# A nanobody at the edge of a β-sheet

A lone tryptophan stands out at this binding site, on a β-strand near a proline and a short loop. The target is a gamma-butyrobetaine hydroxylase-like N-terminal domain-containing protein from Pseudomonadota, and the binder is a 126-residue nanobody.

Target sequence: MTPQSDTPKVTGLKLKRKSRQLEISFDNGQQFTLSCELLRVYSPSAEVHGHGNPVLVTHKKNVNINAITPVGNYAVKLVFDDGHDTGLYSWKVLYDLASNQVDLWENYLARLRAAKASREPLIDMAVKYHT

Starting nanobody: EVQLVESGGGVVQPGGSLRLSCAASGFTFSTYSMYWYRQAAGIERELIASISSRSMTYYVDSVKGRFTISRDNSENTMYLQMNSLRAEDTGLYYCAKNKGNSNGILIIDDDIIDVWGQGTLVTVSS

Backbone model:
């Protein structure tokens, strides 16, 4: 028996583009809403995992999901509007993110403060107005 | 040519029932998620119910418990049973299909809709 055989399975995904959220329904009757930023910051991709020292992802406050691509019967790929598409979100990954989102969010904010980093998008406004 | 044809609309008193049908042709119906939307006058279309290729269902809160979506893959037809109808249920009812196979998962994203039917009118008035 694999760990995923005991994990609730995703039955529905609702993309809320205006609020930049993904609503996730599981077959155990639970429903969660995750921000696109949280999903991006905690992407399970190798790019984010940085050889065992997770990379602090910054400047993603306004990130959105462009596309949701099912992968087999066990995962989805999320394609973000910043071009990130390498994360494979298994039902276990989604359930763990959803179930722990408050703690994960607080941890992320703490890491930003320690690094003196920002959630604010990188704006190419200086190039437009000063060049 | 992909076609979706709604039928079963009509005039009914509050508390009454109607059963809508959506006949599908031109694609492999059994592999697609299907959707019911409605549009009241002056309001944008709103999703009200959906059903996956594996008959998993979703309902918006305003119709939950009163409406039942179902499908018959052998007849290439989706249904909407509407009970306990209210005046606010008045509107044009559309069936719709998504652009691609969702592997039995309901994906709700307005940009995923491929084809719309012409609509069938439901009027709830005394």
């Amino acid at each position: 028996m694999t760990p995923q055989s005991d994990t609730p399975k995703v039955t529905g995904l609702k993309l809320k583009r205006k609020s930049r959220q993904l609503e996730i329904s599981f077959d155990n009757g639970q429903q969660f809403t995750l921000s696109c930023e949280l999903l991006r910051v905690y992407s399970p991709s190798a790019e984010v995992h940085g050889h065992g020292n997770p990379v602090l992802v910054t400047h993603k406050k306004n990130v959105n999901i462009n596309a949701i691509t099912p992968v087999g019967n066990y995962a989805v790929k999320l394609v973000f509007d910043d071009g990130h598409d390498t994360g494979l979100y298994s039902w276990k990954v989604l359930y763990d993110l959803a179930s722990n989102q408050v703690d994960l969010w607080e941890n992320y904010l703490a890491r930003l403060r320690a690094a003196k980093a920002s959630r604010e998008p990188l704006i190419d406004m200086a190039v437009k107005y000063h060049t | 040519e992909v076609q979706l044809v709604e039928s079963g609309g009509g005039v009914v008193q509050p508390g009454g029932s109607l059963r809508l049908s959506c006949a599908a042709s031109g694609f492999t119906f059994s592999t697609y998620s299907m959707y019911w939307y409605r549009q009241a006058a002056g309001i944008e279309r709103e999703l009200i119910a959906s059903i996956s290729s594996r008959s998993m269902t979703y309902y918006v809160d305003s119709v939950k418990g009163r409406f039942t979506i179902s499908r018959d893959n052998s007849e290439n037809t989706m249904y909407l049973q509407m009970n306990s109808l209210r005046a606010e249920d008045t509107g044009l009812y559309y069936c719709a299909k998504n652009k691609g196979n969702s592997n039995g998962i309901l994906i709700i994203d307005d940009d995923i809709i491929d084809v719309w039917g012409q609509g069938t009118l439901v009027t709830v008035s005394s």

The nanobody's CDR3 loop makes most of the starting interface. It pairs backbone to backbone with the target strand from Thr11 to Leu15, rests against target Pro70 and Trp91, and forms salt bridges with target Arg17. Numbering is sequential along each chain, not by an antibody scheme.

Every structure and binding outcome here is computed, not measured. Each step is compared with the baseline, the best design up to that point.

## The paired strand and Arg17

Binder Leu106 makes backbone hydrogen bonds with target Thr11 and Leu13. What does Leu106→Ser do?

Prediction: It destabilizes the complex. No reliable binding pose emerges, so contacts cannot explain the result.

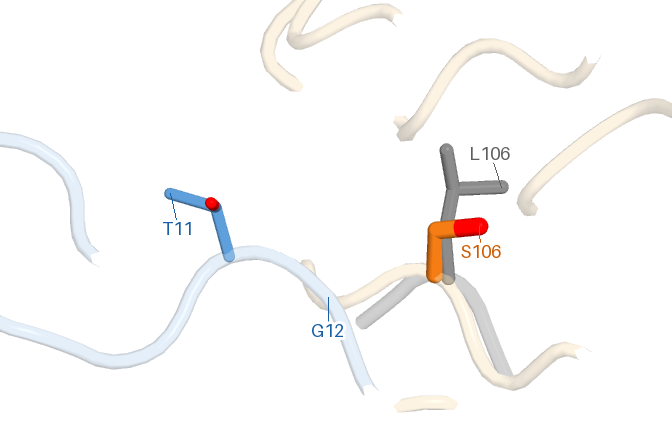
Leu106→Ser beside target Thr11 and Gly12, with the old side chain gray, the new one orange and target residues blue. Only one of the repeated predictions is pictured each time, with dashes for its possible hydrogen bonds; the text goes by what most predictions agree on, which may be fewer bonds.

How does Leu106→Val fare at the same backbone pairing?

Prediction: Valine is also expected to destabilize the complex, and its pose is uncertain. Since valine is hydrophobic and usually suits strands, leucine's particular length or shape may be what supports this segment.

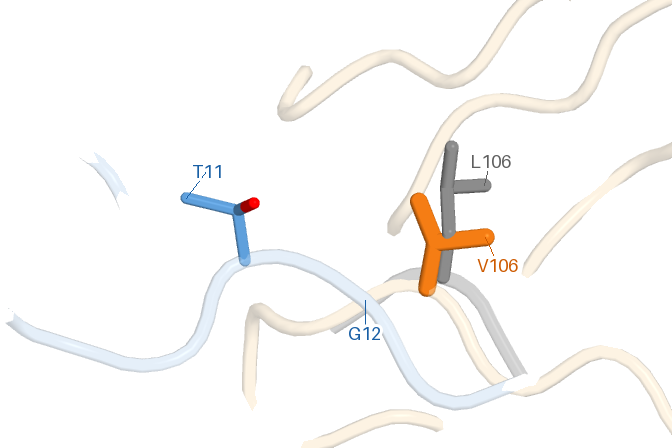
Leu106→Val beside target Thr11 and Gly12.

Further along CDR3, Asp111 forms a salt bridge with target Arg17. What follows from Asp111→Ile?

Prediction: The complex is destabilized, with no dependable pose to inspect. Either the lost charge or the bulky, branched replacement could be responsible, and this step cannot separate them.

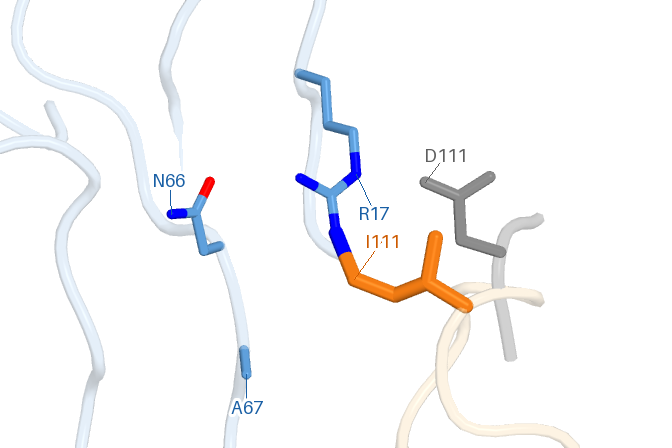
Asp111→Ile with target Arg17, Asn66 and Ala67.

## Around Thr11

In CDR2, Met56 lies against target Thr11. What is the effect of Met56→Tyr?

Prediction: Tyrosine stabilizes the complex and joins the baseline. It keeps the Thr11 contact, and binder Ile105 now meets that threonine too. A flat, rigid ring may offer a better packing surface than flexible methionine.

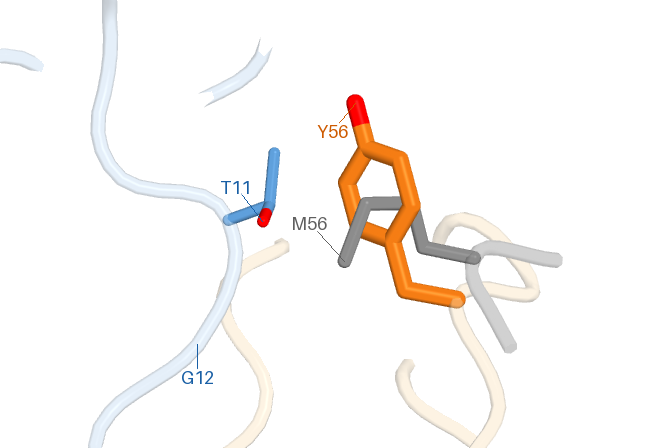
Met56→Tyr with target Thr11 and Gly12.

With Tyr56 in place, binder Leu106 still pairs with target Thr11 and Leu13. How does Leu106→Ser behave in this setting?

Prediction: Serine again destabilizes the complex and leaves the pose unresolved. The side chain appears to matter even though the hydrogen bonds belong to the backbone.

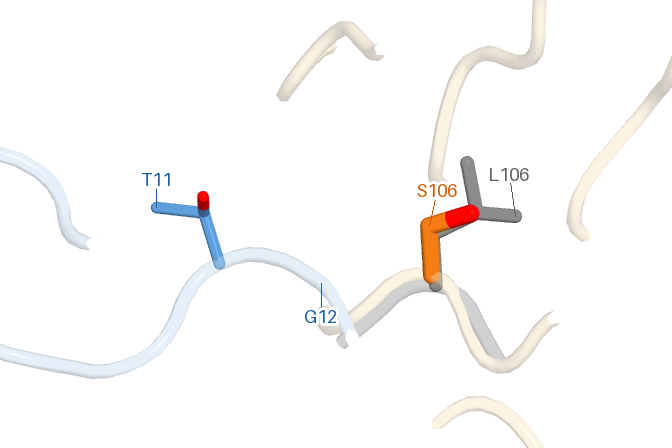
Leu106→Ser near target Thr11 and Gly12.

## The Gly72 loop and the Leu15 flank

CDR3's Asn103 touches target Pro70 and hydrogen-bonds to the backbone of Gly72, while CDR2's Ser53 has no lasting target contact. What comes of Ser53→Phe + Asn103→Gly?

Prediction: Together they destabilize the complex. Phe53 finds no steady partner, and Gly103 only grazes target Pro70, Gly72 and Asn73. Losing asparagine's hydrogen bond and packing is a plausible cause, though neither substitution is tested alone.

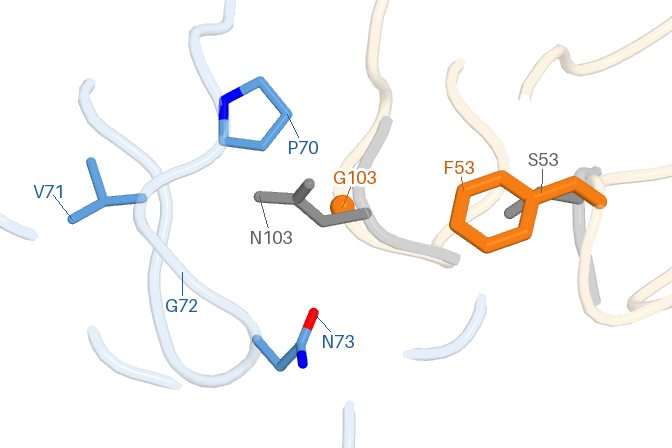
Ser53→Phe + Asn103→Gly with target Pro70, Val71, Gly72 and Asn73.

Binder Asp109 sits against target Leu15 and forms a salt bridge with Arg17. What does Asp109→Tyr change?

Prediction: Stability is about the same, so the baseline keeps aspartate. Tyrosine gives up the salt bridge but lies across target Leu15, Ala67 and Ile68. The added packing may offset the lost charge pairing.

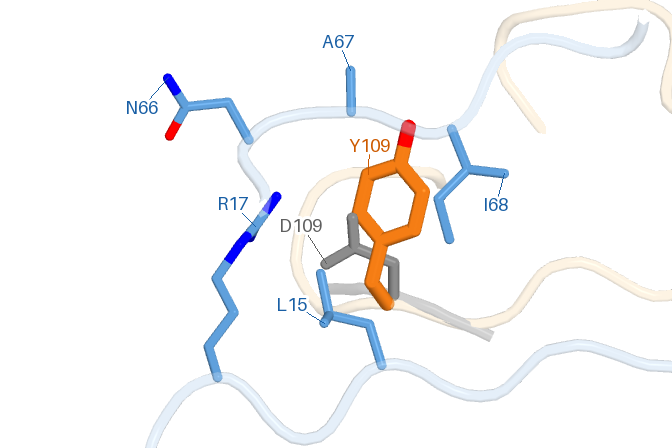
Asp109→Tyr among target Leu15, Arg17, Asn66, Ala67 and Ile68.

## The CDR3 rim, from Pro70 to Arg17

Binder Ser102 only brushes target Pro70. What happens with Ser102→Leu?

Prediction: This substitution stabilizes the complex and is carried forward. Leu102 settles against Pro70, although binder Ile105 loses its contact with target Thr11. Proline's ring is largely nonpolar, and leucine probably covers it in a way that small, polar serine cannot.

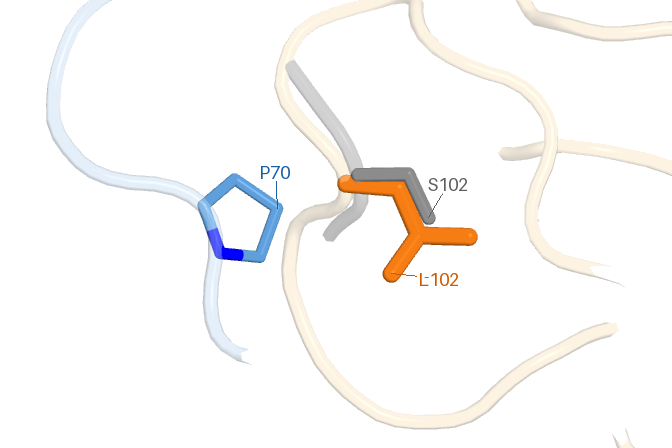
Ser102→Leu beside target Pro70.

Nearby, binder Gly100 makes no sustained contact with the target. Does Gly100→Glu make a difference?

Prediction: The complex is about as stable as before, and glycine stays. Glutamate does not engage the target either, which may explain the neutral result.

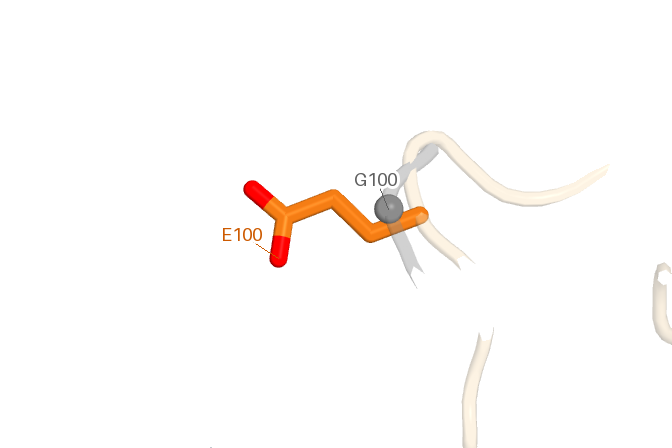
Gly100→Glu, with no target residue close enough to draw.

Binder Asp111 still holds its salt bridge to target Arg17. What does Asp111→Ala do?

Prediction: Alanine is expected to stabilize the complex, and it enters the baseline. It scarcely reaches Arg17, so this salt bridge appears dispensable, perhaps because binder Asp109 already pairs with that arginine. Isoleucine removed the same charge on an earlier baseline, which suggests its trouble lay in bulk or branching.

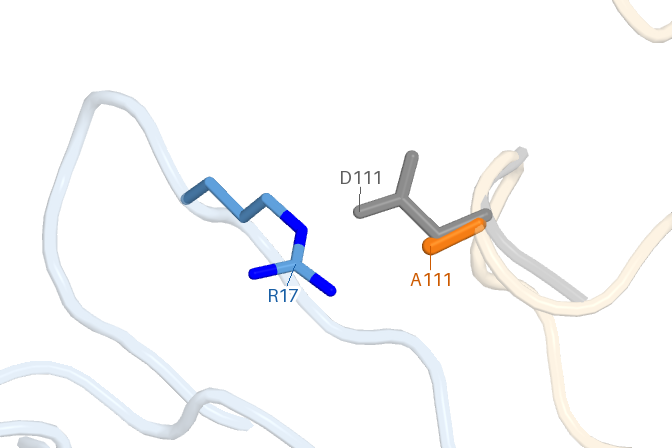
Asp111→Ala beside target Arg17.

## The Pro70 and Trp91 patch

In the current baseline, binder Ile105 nestles against target Pro70 and Trp91. How does Ile105→Trp fare?

Prediction: It strongly destabilizes the complex. The new ring still meets Trp91 but exchanges Pro70 for target Asn73. Tryptophan may be too large to sit where isoleucine does.

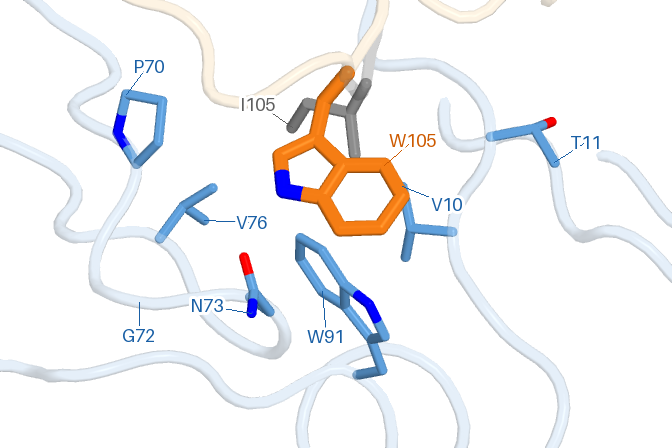
Ile105→Trp amid target residues including Pro70, Asn73, Val76 and Trp91.

Binder Leu102 rests on target Pro70. What is the effect of Leu102→Val?

Prediction: The complex is sharply destabilized. Valine still contacts Pro70, and binder Ile105 gains a contact with target Leu13, so the contacts alone do not explain the drop. Given serine's showing here, leucine's longer reach may be what counts.

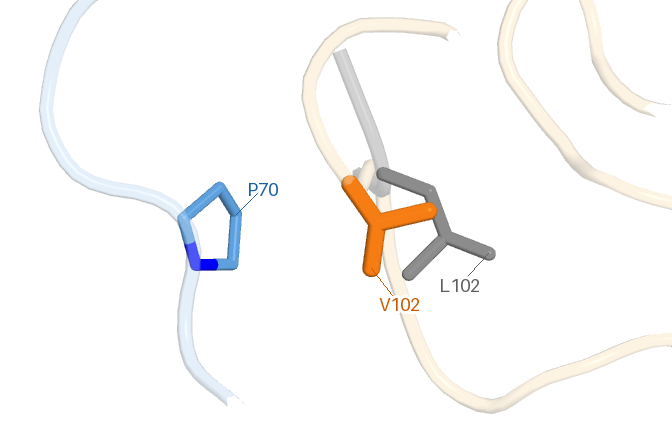
Leu102→Val beside target Pro70.

Returning to binder Ile105 and its contacts with target Pro70 and Trp91, what does Ile105→Phe bring?

Prediction: Phenylalanine destabilizes the complex, though less severely than tryptophan. It retains those partners and adds target Val76, so touching more residues need not mean fitting better. Both aromatic results suggest a space suited to a compact aliphatic side chain.

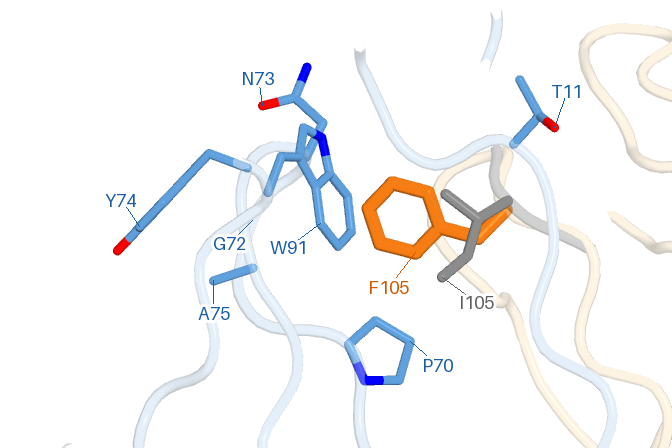
Ile105→Phe amid target residues including Thr11, Pro70, Asn73 and Trp91.

## CDR2 and the near side of CDR3

Binder Tyr56 lies on target Thr11, and binder Leu102 on target Pro70. What results from Tyr56→Gln + Leu102→Ser?

Prediction: The pair greatly destabilizes the complex. Gln56 stays against Thr11, while Ser102 hardly reaches Pro70. Undoing the earlier leucine gain probably contributes, but glutamine's share cannot be isolated.

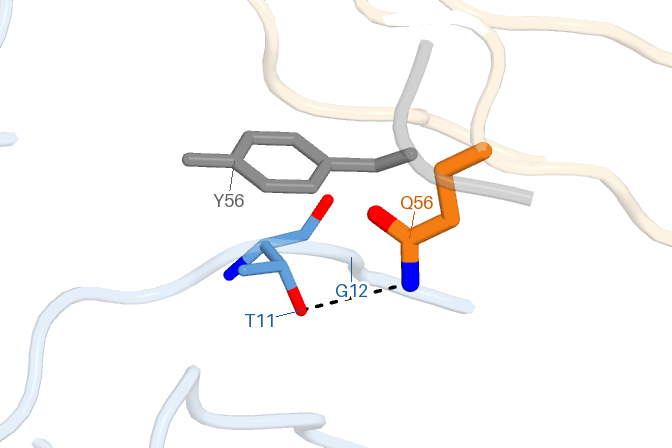
Tyr56→Gln with target Thr11 and Gly12.

Near the start of CDR3, neither Asn98 nor Gly100 keeps steady contact with the target. What about Asn98→Pro + Gly100→Glu?

Prediction: The combination stabilizes the complex, and both substitutions are kept. Neither new residue holds on to the target, so contacts offer no explanation. Glutamate alone was neutral on an earlier baseline, hinting that proline helps by restricting the loop's shape, but proline is never tested alone and the two may cooperate.

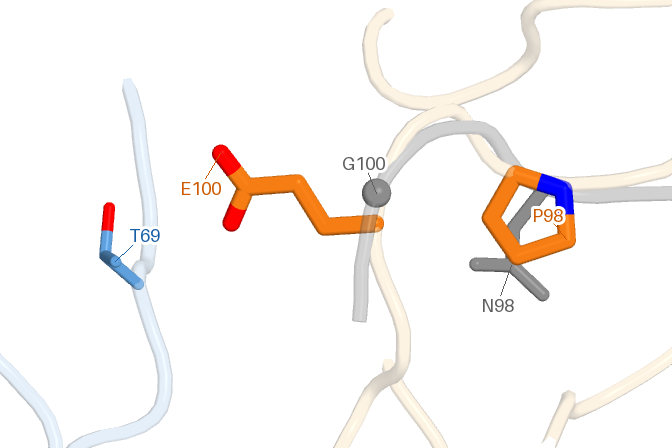
Asn98→Pro + Gly100→Glu with target Thr69.

## The whole interface

The best design carries Met56→Tyr + Asn98→Pro + Gly100→Glu + Ser102→Leu + Asp111→Ala. It is predicted to form a far more stable complex than the starting nanobody, and its interface is modelled with confidence.

Best sequence: EVQLVESGGGVVQPGGSLRLSCAASGFTFSTYSMYWYRQAAGIERELIASISSRSYTYYVDSVKGRFTISRDNSENTMYLQMNSLRAEDTGLYYCAKPKENLNGILIIDDAIIDVWGQGTLVTVSS

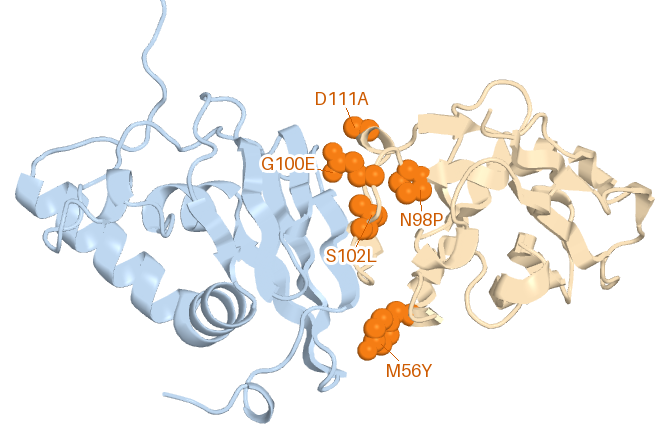
The whole complex, with the target pale blue, the nanobody pale orange and side chains that differ from the start as orange spheres.

The predictions favor a binder that pairs with the target's strand, using the backbones of Leu106 and Ile108 to hydrogen-bond with target Thr11, Leu13 and Leu15. Beside that pairing they favor aliphatic side chains: Leu102 on target Pro70, Ile105 on target Trp91, and Ile107 on target Ile68 and Pro70.

Around this core, the best model places CDR2's Tyr56 on target Thr11, while its Tyr58 packs and hydrogen-bonds with target Lys14. Binder Asn103 bonds to the backbone of target Gly72. Binder Asp109 pairs with target Arg17, although tyrosine does about as well there. A small alanine is preferred at binder position 111, and Pro98 with Glu100 is favored near the base of the loop.

On the binder, the predictions argue against serine or valine in place of Leu102 or Leu106, aromatic rings at 105, isoleucine at 111, and Gly103 combined with Phe53. At this site, a side chain's size and shape appear to matter as much as whether it is hydrophobic.